# Mutating a minibinder against a Ref family nuclease

The target is a Ref family recombination enhancement nuclease from Yersiniaceae.

Target sequence: MKKADEKHVRAVVELGCIACYLDSGQLETPAEVHHVRVGQGAAQRAGWKQVLPLCPDHHRLGMNGKIAIHRGAKTFAAKYGSEVELLQVVESLVNGGSHD

Starting binder: MRRRLRLRRDPETGRILIRYEYEGEEGEEETIVVWLKSAEEVAEYIERFMPEDARRAFERILERAGGLEELDRFFAELEADDPADSEISVELDQ

Predicted complex (target, then binder):
């Protein structure tokens, strides 16, 4: 991971979980990196610029009543929106602190 | 590629990066990438949210460091020795 990419990825995950945000308005931390899968081939992942911040449960584990994107991408998208839509929300939050 | 746990401290922020990697047979790569604020948070995260082989790998890292309380000093020593290559990496199933 290059230094410039690392700064971006760290800023994204330091927001907290975007799915928790949509559930309750709270950006739960810590959040893991989820590489966006849309527009990628099988066994491929997006580079470090297209990442979503997801807590362990929303990313992989699916515990505590949470839908994990890795366990059910369609169900996840039905509740939270597409990965493209979520990237826009993340970008707004990362940049929104200085927007005004 | 076999499972690997990697830990690296960011000297600018003091945060610790965890990377846990393996290649799934279905072509999906399972990667855990997370930054945590302290060695204590690393230990808690690994225990609560990561697979058992990650926990065993972390125990090996702690043995090398001299315990959790020494982990930050251990990172500092690695960083001083080679700033460009200060990552701790443990491979499982070798």
């Amino acid at each position: 991971m290059k230094k410039a990419d690392e700064k971006h990825v760290r800023a994204v995950v330091e927001l907290g979980c975007i799915a928790c945000y949509l559930d309750s308005g709270q950006l739960e931390t810590p959040a893991e990196v989820h590489h966006v899968r849309v527009g990628q081939g099988a066994a491929q992942r997006a580079g470090w610029k297209q990442v979503l911040p997801l807590c362990p449960d929303h990313h992989r584990l699916g515990m505590n009543g949470k839908i994990a994107i890795h366990r059910g991408a369609k169900t996840f998208a039905a509740k939270y929106g597409s990965e493209v839509e979520l990237l826009q929300v993340v970008e707004s939050l990362v940049n929104g602190g200085s927007h005004d | 590629m076999r499972r690997r746990l990697r830990l690296r401290r960011d000297p600018e922020t003091g945060r610790i990066l965890i990377r846990y990697e393996y290649e799934g047979e279905e072509g999906e790569e399972e990667t855990i990438v997370v930054w945590l604020k302290s060695a204590e948070e690393v230990a808690e995260y690994i225990e609560r949210f990561m697979p058992e082989d990650a926990r065993r790998a972390f125990e090996r890292i702690l043995e090398r460091a001299g315990g959790l309380e020494e982990l930050d000093r251990f990172f500092a020593e690695l960083e001083a020795d080679d700033p460009a290559d200060s990552e701790i990496s443990v491979e499982l199933d070798q």

Every structure and outcome here reflects a computer model's view of the interface, not a laboratory measurement.

## Design 1: R8K and Y45H

In the starting binder, our first reference, Arg8 forms a salt bridge with target Glu6. Tyr45, on the binder's first helix, rests against target Pro30, Glu32 and Pro56 and hydrogen-bonds to Glu32. Together, R8K and Y45H probably impair binding severely, according to the prediction.

Lys8 only grazes Glu6. His45 keeps the hydrogen bond but packs against Pro30 alone. Both side chains are shorter, so lost reach at either could be responsible.

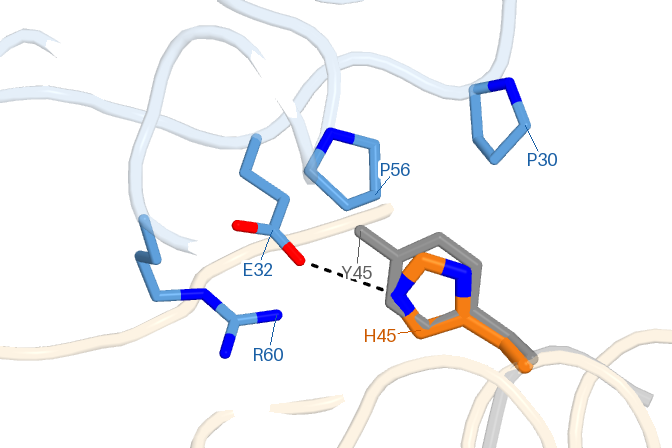
Y45H beside target Pro30, Glu32, Pro56 and Arg60, with the old side chain gray, the new one orange and target residues blue. Dashes in these pictures mark polar contacts in a single prediction; the discussion ignores those that don't recur across predictions.

## Design 2: R8K and Y45S

Lysine again replaces the arginine paired with target Glu6, while serine replaces the tyrosine lying against target Pro30, Glu32 and Pro56. The model says this pair greatly weakens the interface.

It cannot place the binder reliably, so there are no new contacts to read. Serine has a hydroxyl, but presumably cannot fill the space the ring leaves.

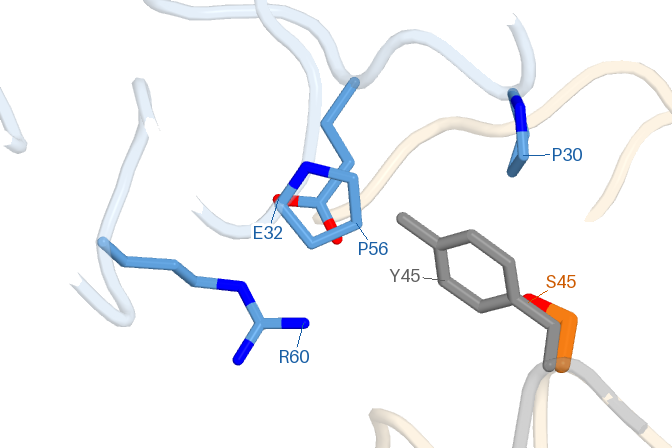
Y45S with target Pro30, Glu32, Pro56 and Arg60.

## Design 3: R15M and V34T

Arg15, on the binder's second strand, leans on target Glu14 and forms a salt bridge with it. Val34, on the third strand, only brushes target Pro30, Ala31 and Glu32. With R15M and V34T in place, the binder is predicted to outbind the reference, and both mutations carry forward.

Met15 gives up the salt bridge but lies against target Arg10 as well as Glu14. Thr34 hydrogen-bonds to the Ala31 backbone and packs against Glu32. Threonine keeps valine's strand-friendly branching while adding a hydroxyl, a plausible advantage, though either mutation could drive the gain. Binder Ile32, Trp35 and Leu36 each lose some packing.

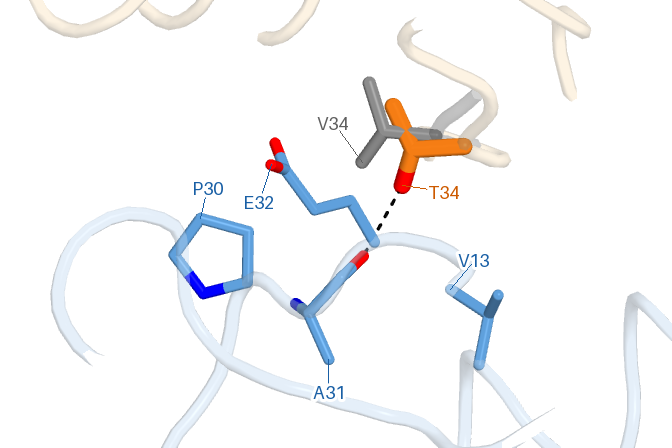
V34T with target Val13, Pro30, Ala31 and Glu32.

## Design 4: R8K and F49M

Binder Arg8 still pairs with target Glu6. Phe49, on the first helix, sits against target Pro30 and Pro56 and makes a backbone hydrogen bond with target Arg60. Predicted affinity with R8K and F49M declines from the reference.

Lys8 loses the salt bridge, while Met49 keeps Pro56 and the hydrogen bond but lets go of Pro30. A flexible chain may cover prolines less well than a flat ring, although the lost charge pair could equally explain the result.

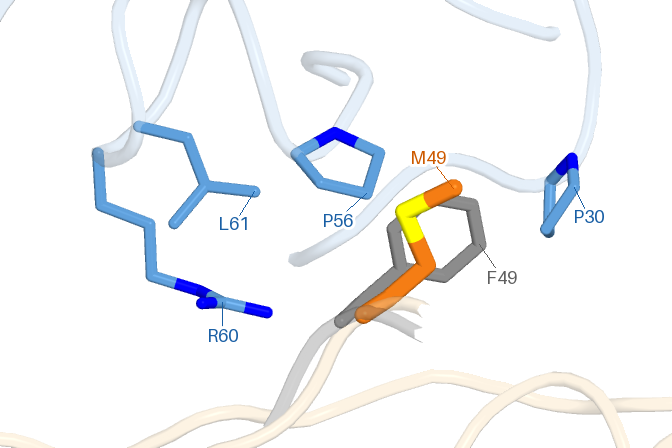
F49M with target Pro30, Pro56, Arg60 and Leu61.

## Design 5: Y22H and E25R

Binder Tyr22, on the second strand, skims target Arg60, and loop residue Glu25 forms a salt bridge with target Arg71. In the prediction, the Y22H and E25R variant seems to bind more strongly, so it becomes the reference.

Neither new residue holds a lasting contact with the target, and binder Asp10 loses its salt bridge to target Arg10. The contacts do not explain this gain.

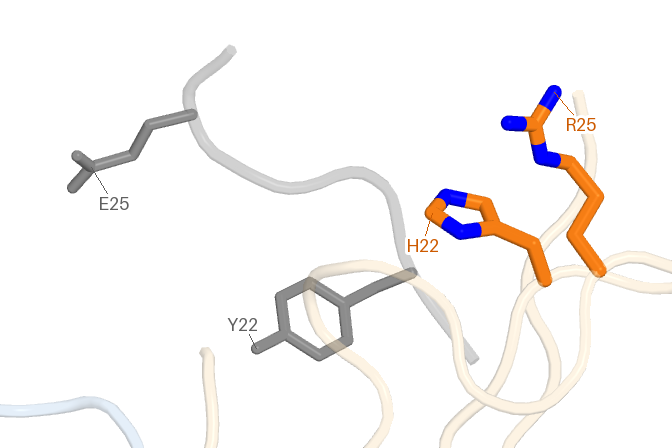
E25R and Y22H, with the old binder laid onto the new pose and no target residue near enough to draw.

## Design 6: R8K and L36F

The partner of target Glu6, binder Arg8, changes alongside Leu36, a third-strand residue just within reach of target Pro30. R8K with L36F is expected to impair binding badly.

Phe36 settles against Pro30, but Lys8 has no stable contact, and binder Thr34 and Tyr45 lose some packing. The missing salt bridge may matter, or the larger ring may unsettle its neighbors.

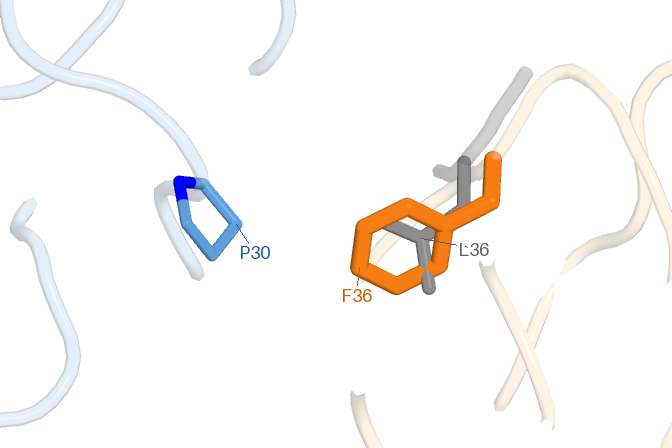
L36F with target Pro30.

## Design 7: I32R and F49E

Binder Ile32, on the third strand, rests on target Arg60. Binder Phe49 meets target Pro56 and makes its backbone hydrogen bond with Arg60. The model says I32R and F49E weaken the interface sharply.

Glu49 gains a salt bridge with Arg60 but sits near the negative target Glu32, while Arg32 puts a positive charge beside Arg60. This patch carries both charges, so each mutation probably meets repulsion.

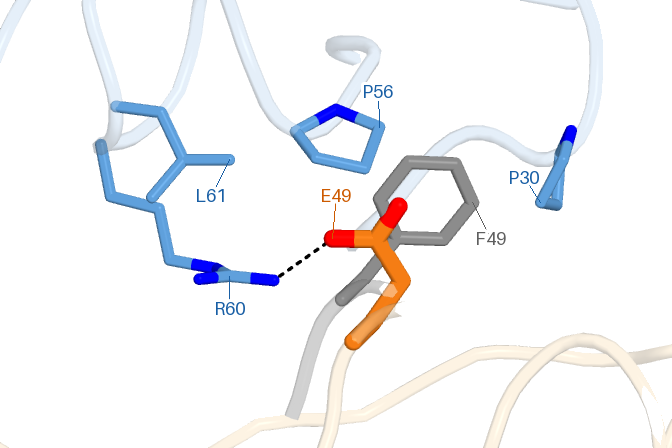
F49E with target Pro30, Pro56, Arg60 and Leu61.

## Design 8: M50L and D81A

Neither Met50, in a binder loop, nor Asp81, on its third helix, touches the target consistently. With M50L and D81A in place, the modelled binder appears to match the reference, and neither mutation is kept.

Leu50 just reaches target Arg60, and Ala81 has no regular partner. Both positions seem peripheral, despite some contact shifts elsewhere.

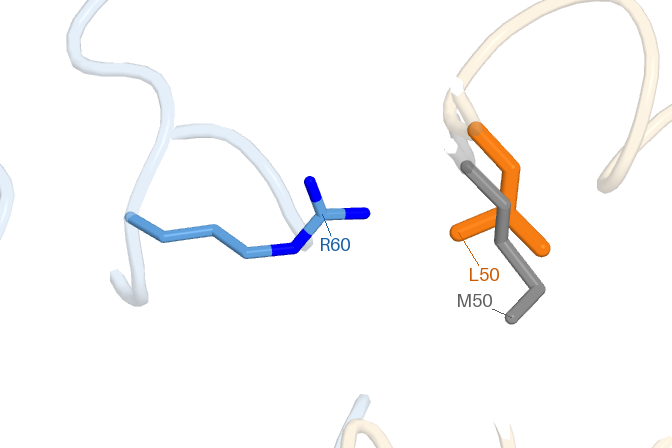
M50L with target Arg60.

## Design 9: E29P and T31E

Binder loop residues Glu29 and Thr31 make glancing contact with target Arg37 and His59, respectively. Computed affinity with E29P and T31E shows no real departure from the reference, which stays.

Pro29 has no persistent contact, and Glu31 only brushes target His35, Trp48 and His59. Such light contacts probably leave little to lose.

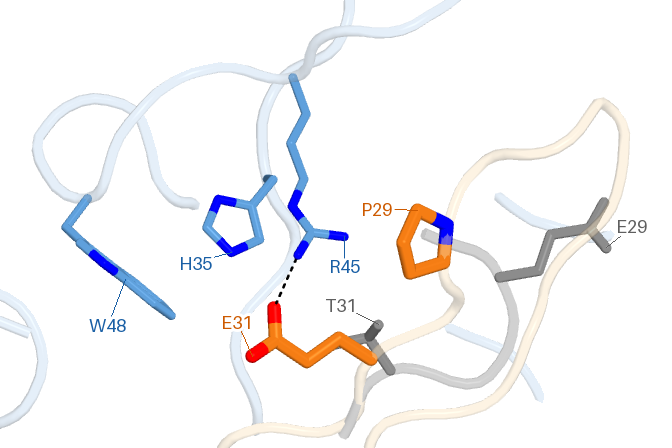
T31E and E29P with target His35, Arg45 and Trp48.

## Design 10: L36V and F49V

Binder Leu36 grazes target Pro30, while Phe49 engages target Pro56 and Arg60. The L36V and F49V variant is predicted to bind less strongly than the reference.

Val36 falls out of steady contact. Val49 keeps the backbone hydrogen bond and packs against target Pro56 and Leu61, so these contacts explain little. Valine's smaller surface and poorer fit to a helix may contribute.

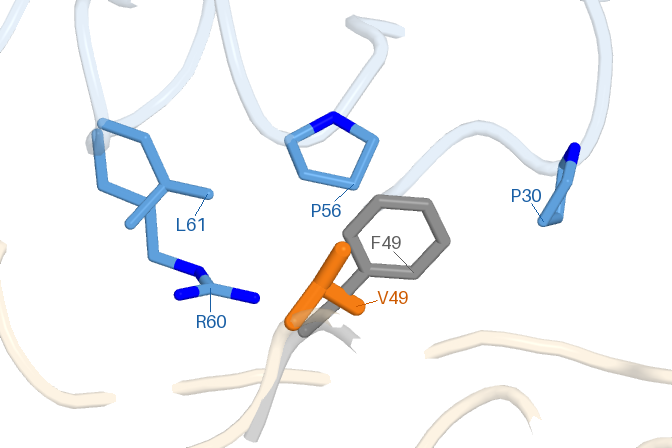
F49V with target Pro30, Pro56, Arg60 and Leu61.

## Design 11: R19L and Y45V

Binder Arg19, on the second strand, lies against target Met1. Tyr45 spans target Pro30 and Pro56 and hydrogen-bonds to target Glu32. By the model's estimate, R19L and Y45V probably impair binding.

Leu19 loses Met1, and Val45 retains only Pro30. Both replacements look too short for the original contacts, and valine has no hydroxyl to offer Glu32.

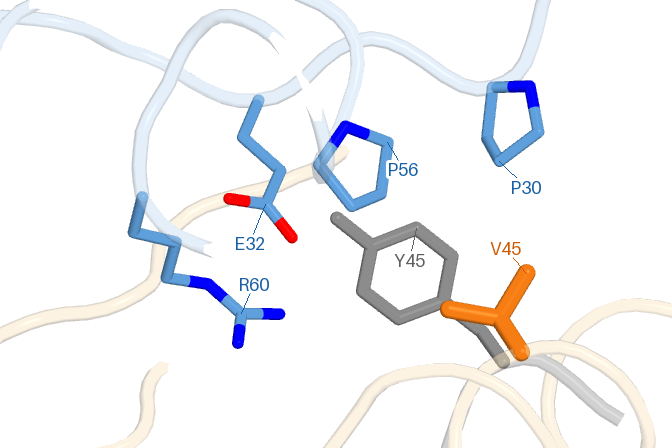
Y45V with target Pro30, Glu32, Pro56 and Arg60.

## Design 12: I32V and T34G

Binder Ile32 contacts target Arg60, while Thr34 bonds to the backbone of target Ala31 and rests against Glu32. The model says I32V and T34G leave a much weaker interface.

Val32 keeps Arg60 and adds Glu32, but Gly34 hardly meets Ala31. Glycine is the likelier cause, since it removes the hydroxyl and tends to loosen strands, though the pairing prevents certainty.

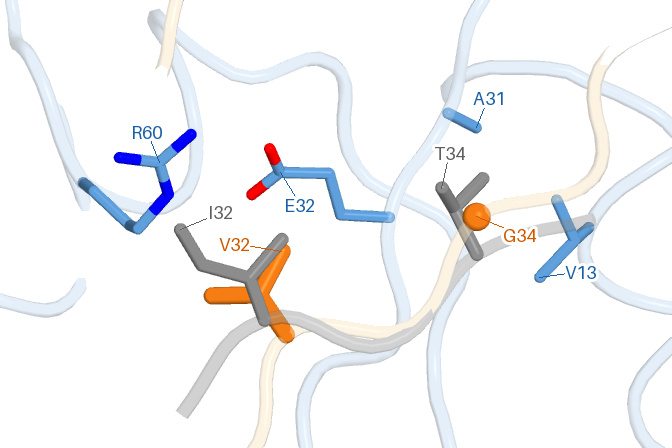
I32V and T34G with target Val13, Ala31, Glu32 and Arg60.

## Design 13: I32R and W35D

Along the binder's third strand, Ile32 meets target Arg60 and Trp35 covers Glu6, Val9 and Arg10 on a target helix. With I32R and W35D in place, the binder is predicted to fall far below the reference.

Asp35 forms a salt bridge with Arg10, but sits near the like-charged target Glu14 and abandons Glu6 and Val9. Arg32 again lies beside the positive Arg60. One new charge pair apparently cannot offset the repulsion and lost nonpolar surface.

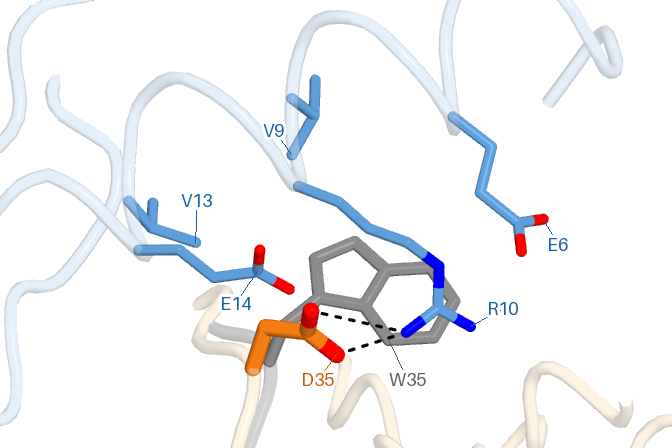
W35D with target Glu6, Val9, Arg10, Val13 and Glu14.

## Design 14: E29V and Y45W

Binder Glu29 skims target Arg37, and Tyr45 combines packing against target Pro30 and Pro56 with a hydrogen bond to Glu32. Predicted affinity with E29V and Y45W drops steeply from the reference.

Val29 only grazes target Arg45. Trp45 spreads over target Pro30, Ala31, Glu32 and Pro56, but the hydrogen bond is gone. Since position 29 tolerates proline in design 9, suspicion falls on tryptophan: broader packing may not replace that bond.

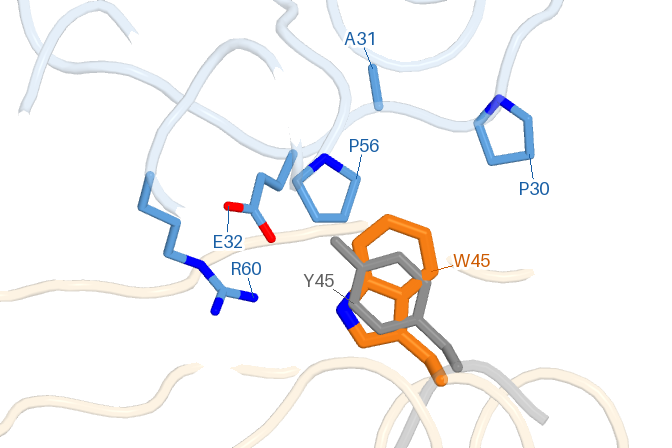
Y45W with target Pro30, Ala31, Glu32, Pro56 and Arg60.

## Design 15: E29R and V33L

Binder Glu29 lightly touches target Arg37. Binder Val33 shares a backbone-to-backbone hydrogen bond with the target's own Val33, and packs against it and target Trp48. The E29R and V33L variant seems, in the model, to bind about as strongly as the reference, which is retained.

Arg29 finds no stable partner, while Leu33 preserves valine's contacts. The hydrogen bond uses no side-chain atoms, which likely allows a similar hydrophobic residue to serve.

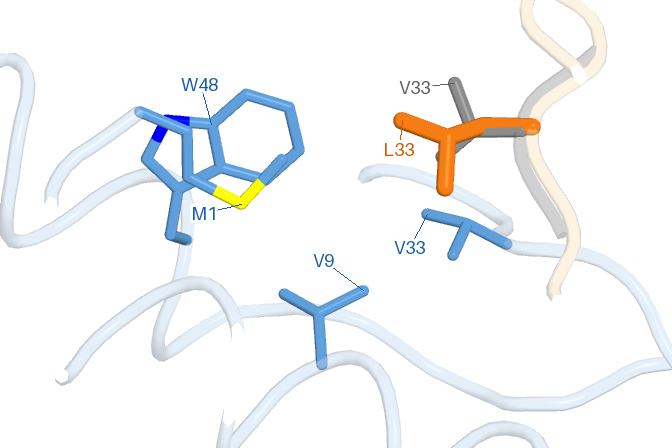
V33L with target Met1, Val9, Val33 and Trp48.

## Design 16: I32Y and Y45I

Binder Ile32, against target Arg60, trades residue types with Tyr45, the partner of target Pro30, Glu32 and Pro56. I32Y and Y45I are predicted to impair binding severely.

No dependable arrangement of the complex emerges. Isoleucine lacks both ring and hydroxyl, which fits the other losses involving position 45, but extra bulk at 32 could also contribute.

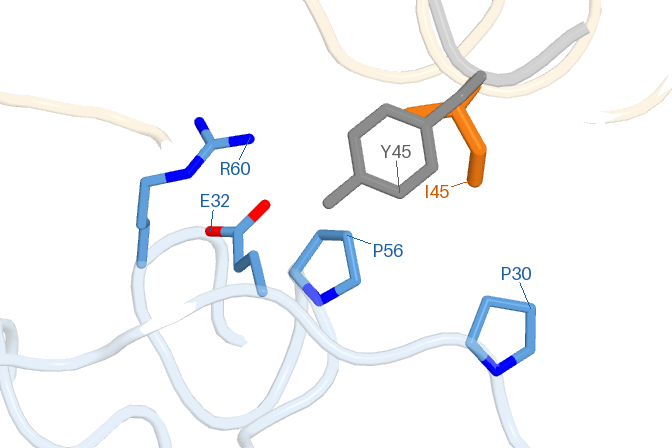
Y45I with target Pro30, Glu32, Pro56 and Arg60.

## The final binder: R15M, Y22H, E25R and V34T

Design 5, which includes the mutations of design 3, is the best overall. It is predicted to bind far better than the start, with a confidently modelled interface.

Final binder: MRRRLRLRRDPETGMILIRYEHEGREGEEETIVTWLKSAEEVAEYIERFMPEDARRAFERILERAGGLEELDRFFAELEADDPADSEISVELDQ

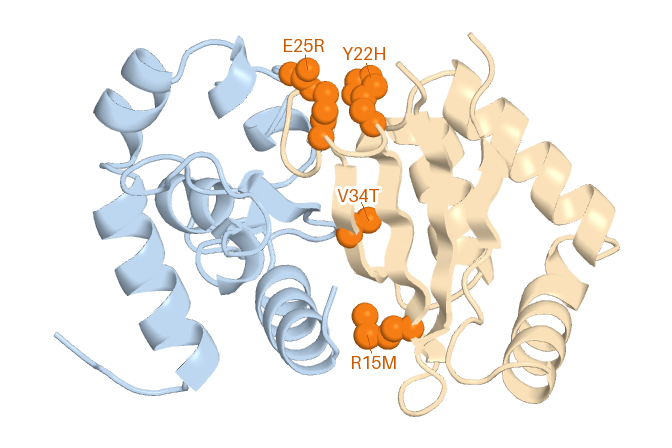
The whole final complex, with the target pale blue, the binder pale orange and side chains that differ from the start as orange spheres.

## What this target wants

The predictions favor a binder strand laid against the target's strand at Glu32 and Val33. On the binder, that means a modest nonpolar residue at 32, valine or leucine at 33, threonine at 34 to reach the target's Ala31 backbone, and tryptophan at 35 to cover the neighboring target helix.

On the binder's first helix, they favor Phe49 against target Pro56, and Tyr45, apparently because it both spans the target's prolines and bonds to its Glu32. Binder Arg8 pairs with target Glu6, and Met15 suits the surface of target Arg10 and Glu14. Binder His22 and Arg25 are favored together for no evident reason, while positions 29, 31, 50 and 81 look tolerant.

Because the mutations come in pairs, individual preferences remain inferences. Still, the predictions argue against shortening binder Arg8, replacing its interface aromatics, putting glycine at 34, or adding a charge at 32, 35 or 49, where a like charge on the target lies close by.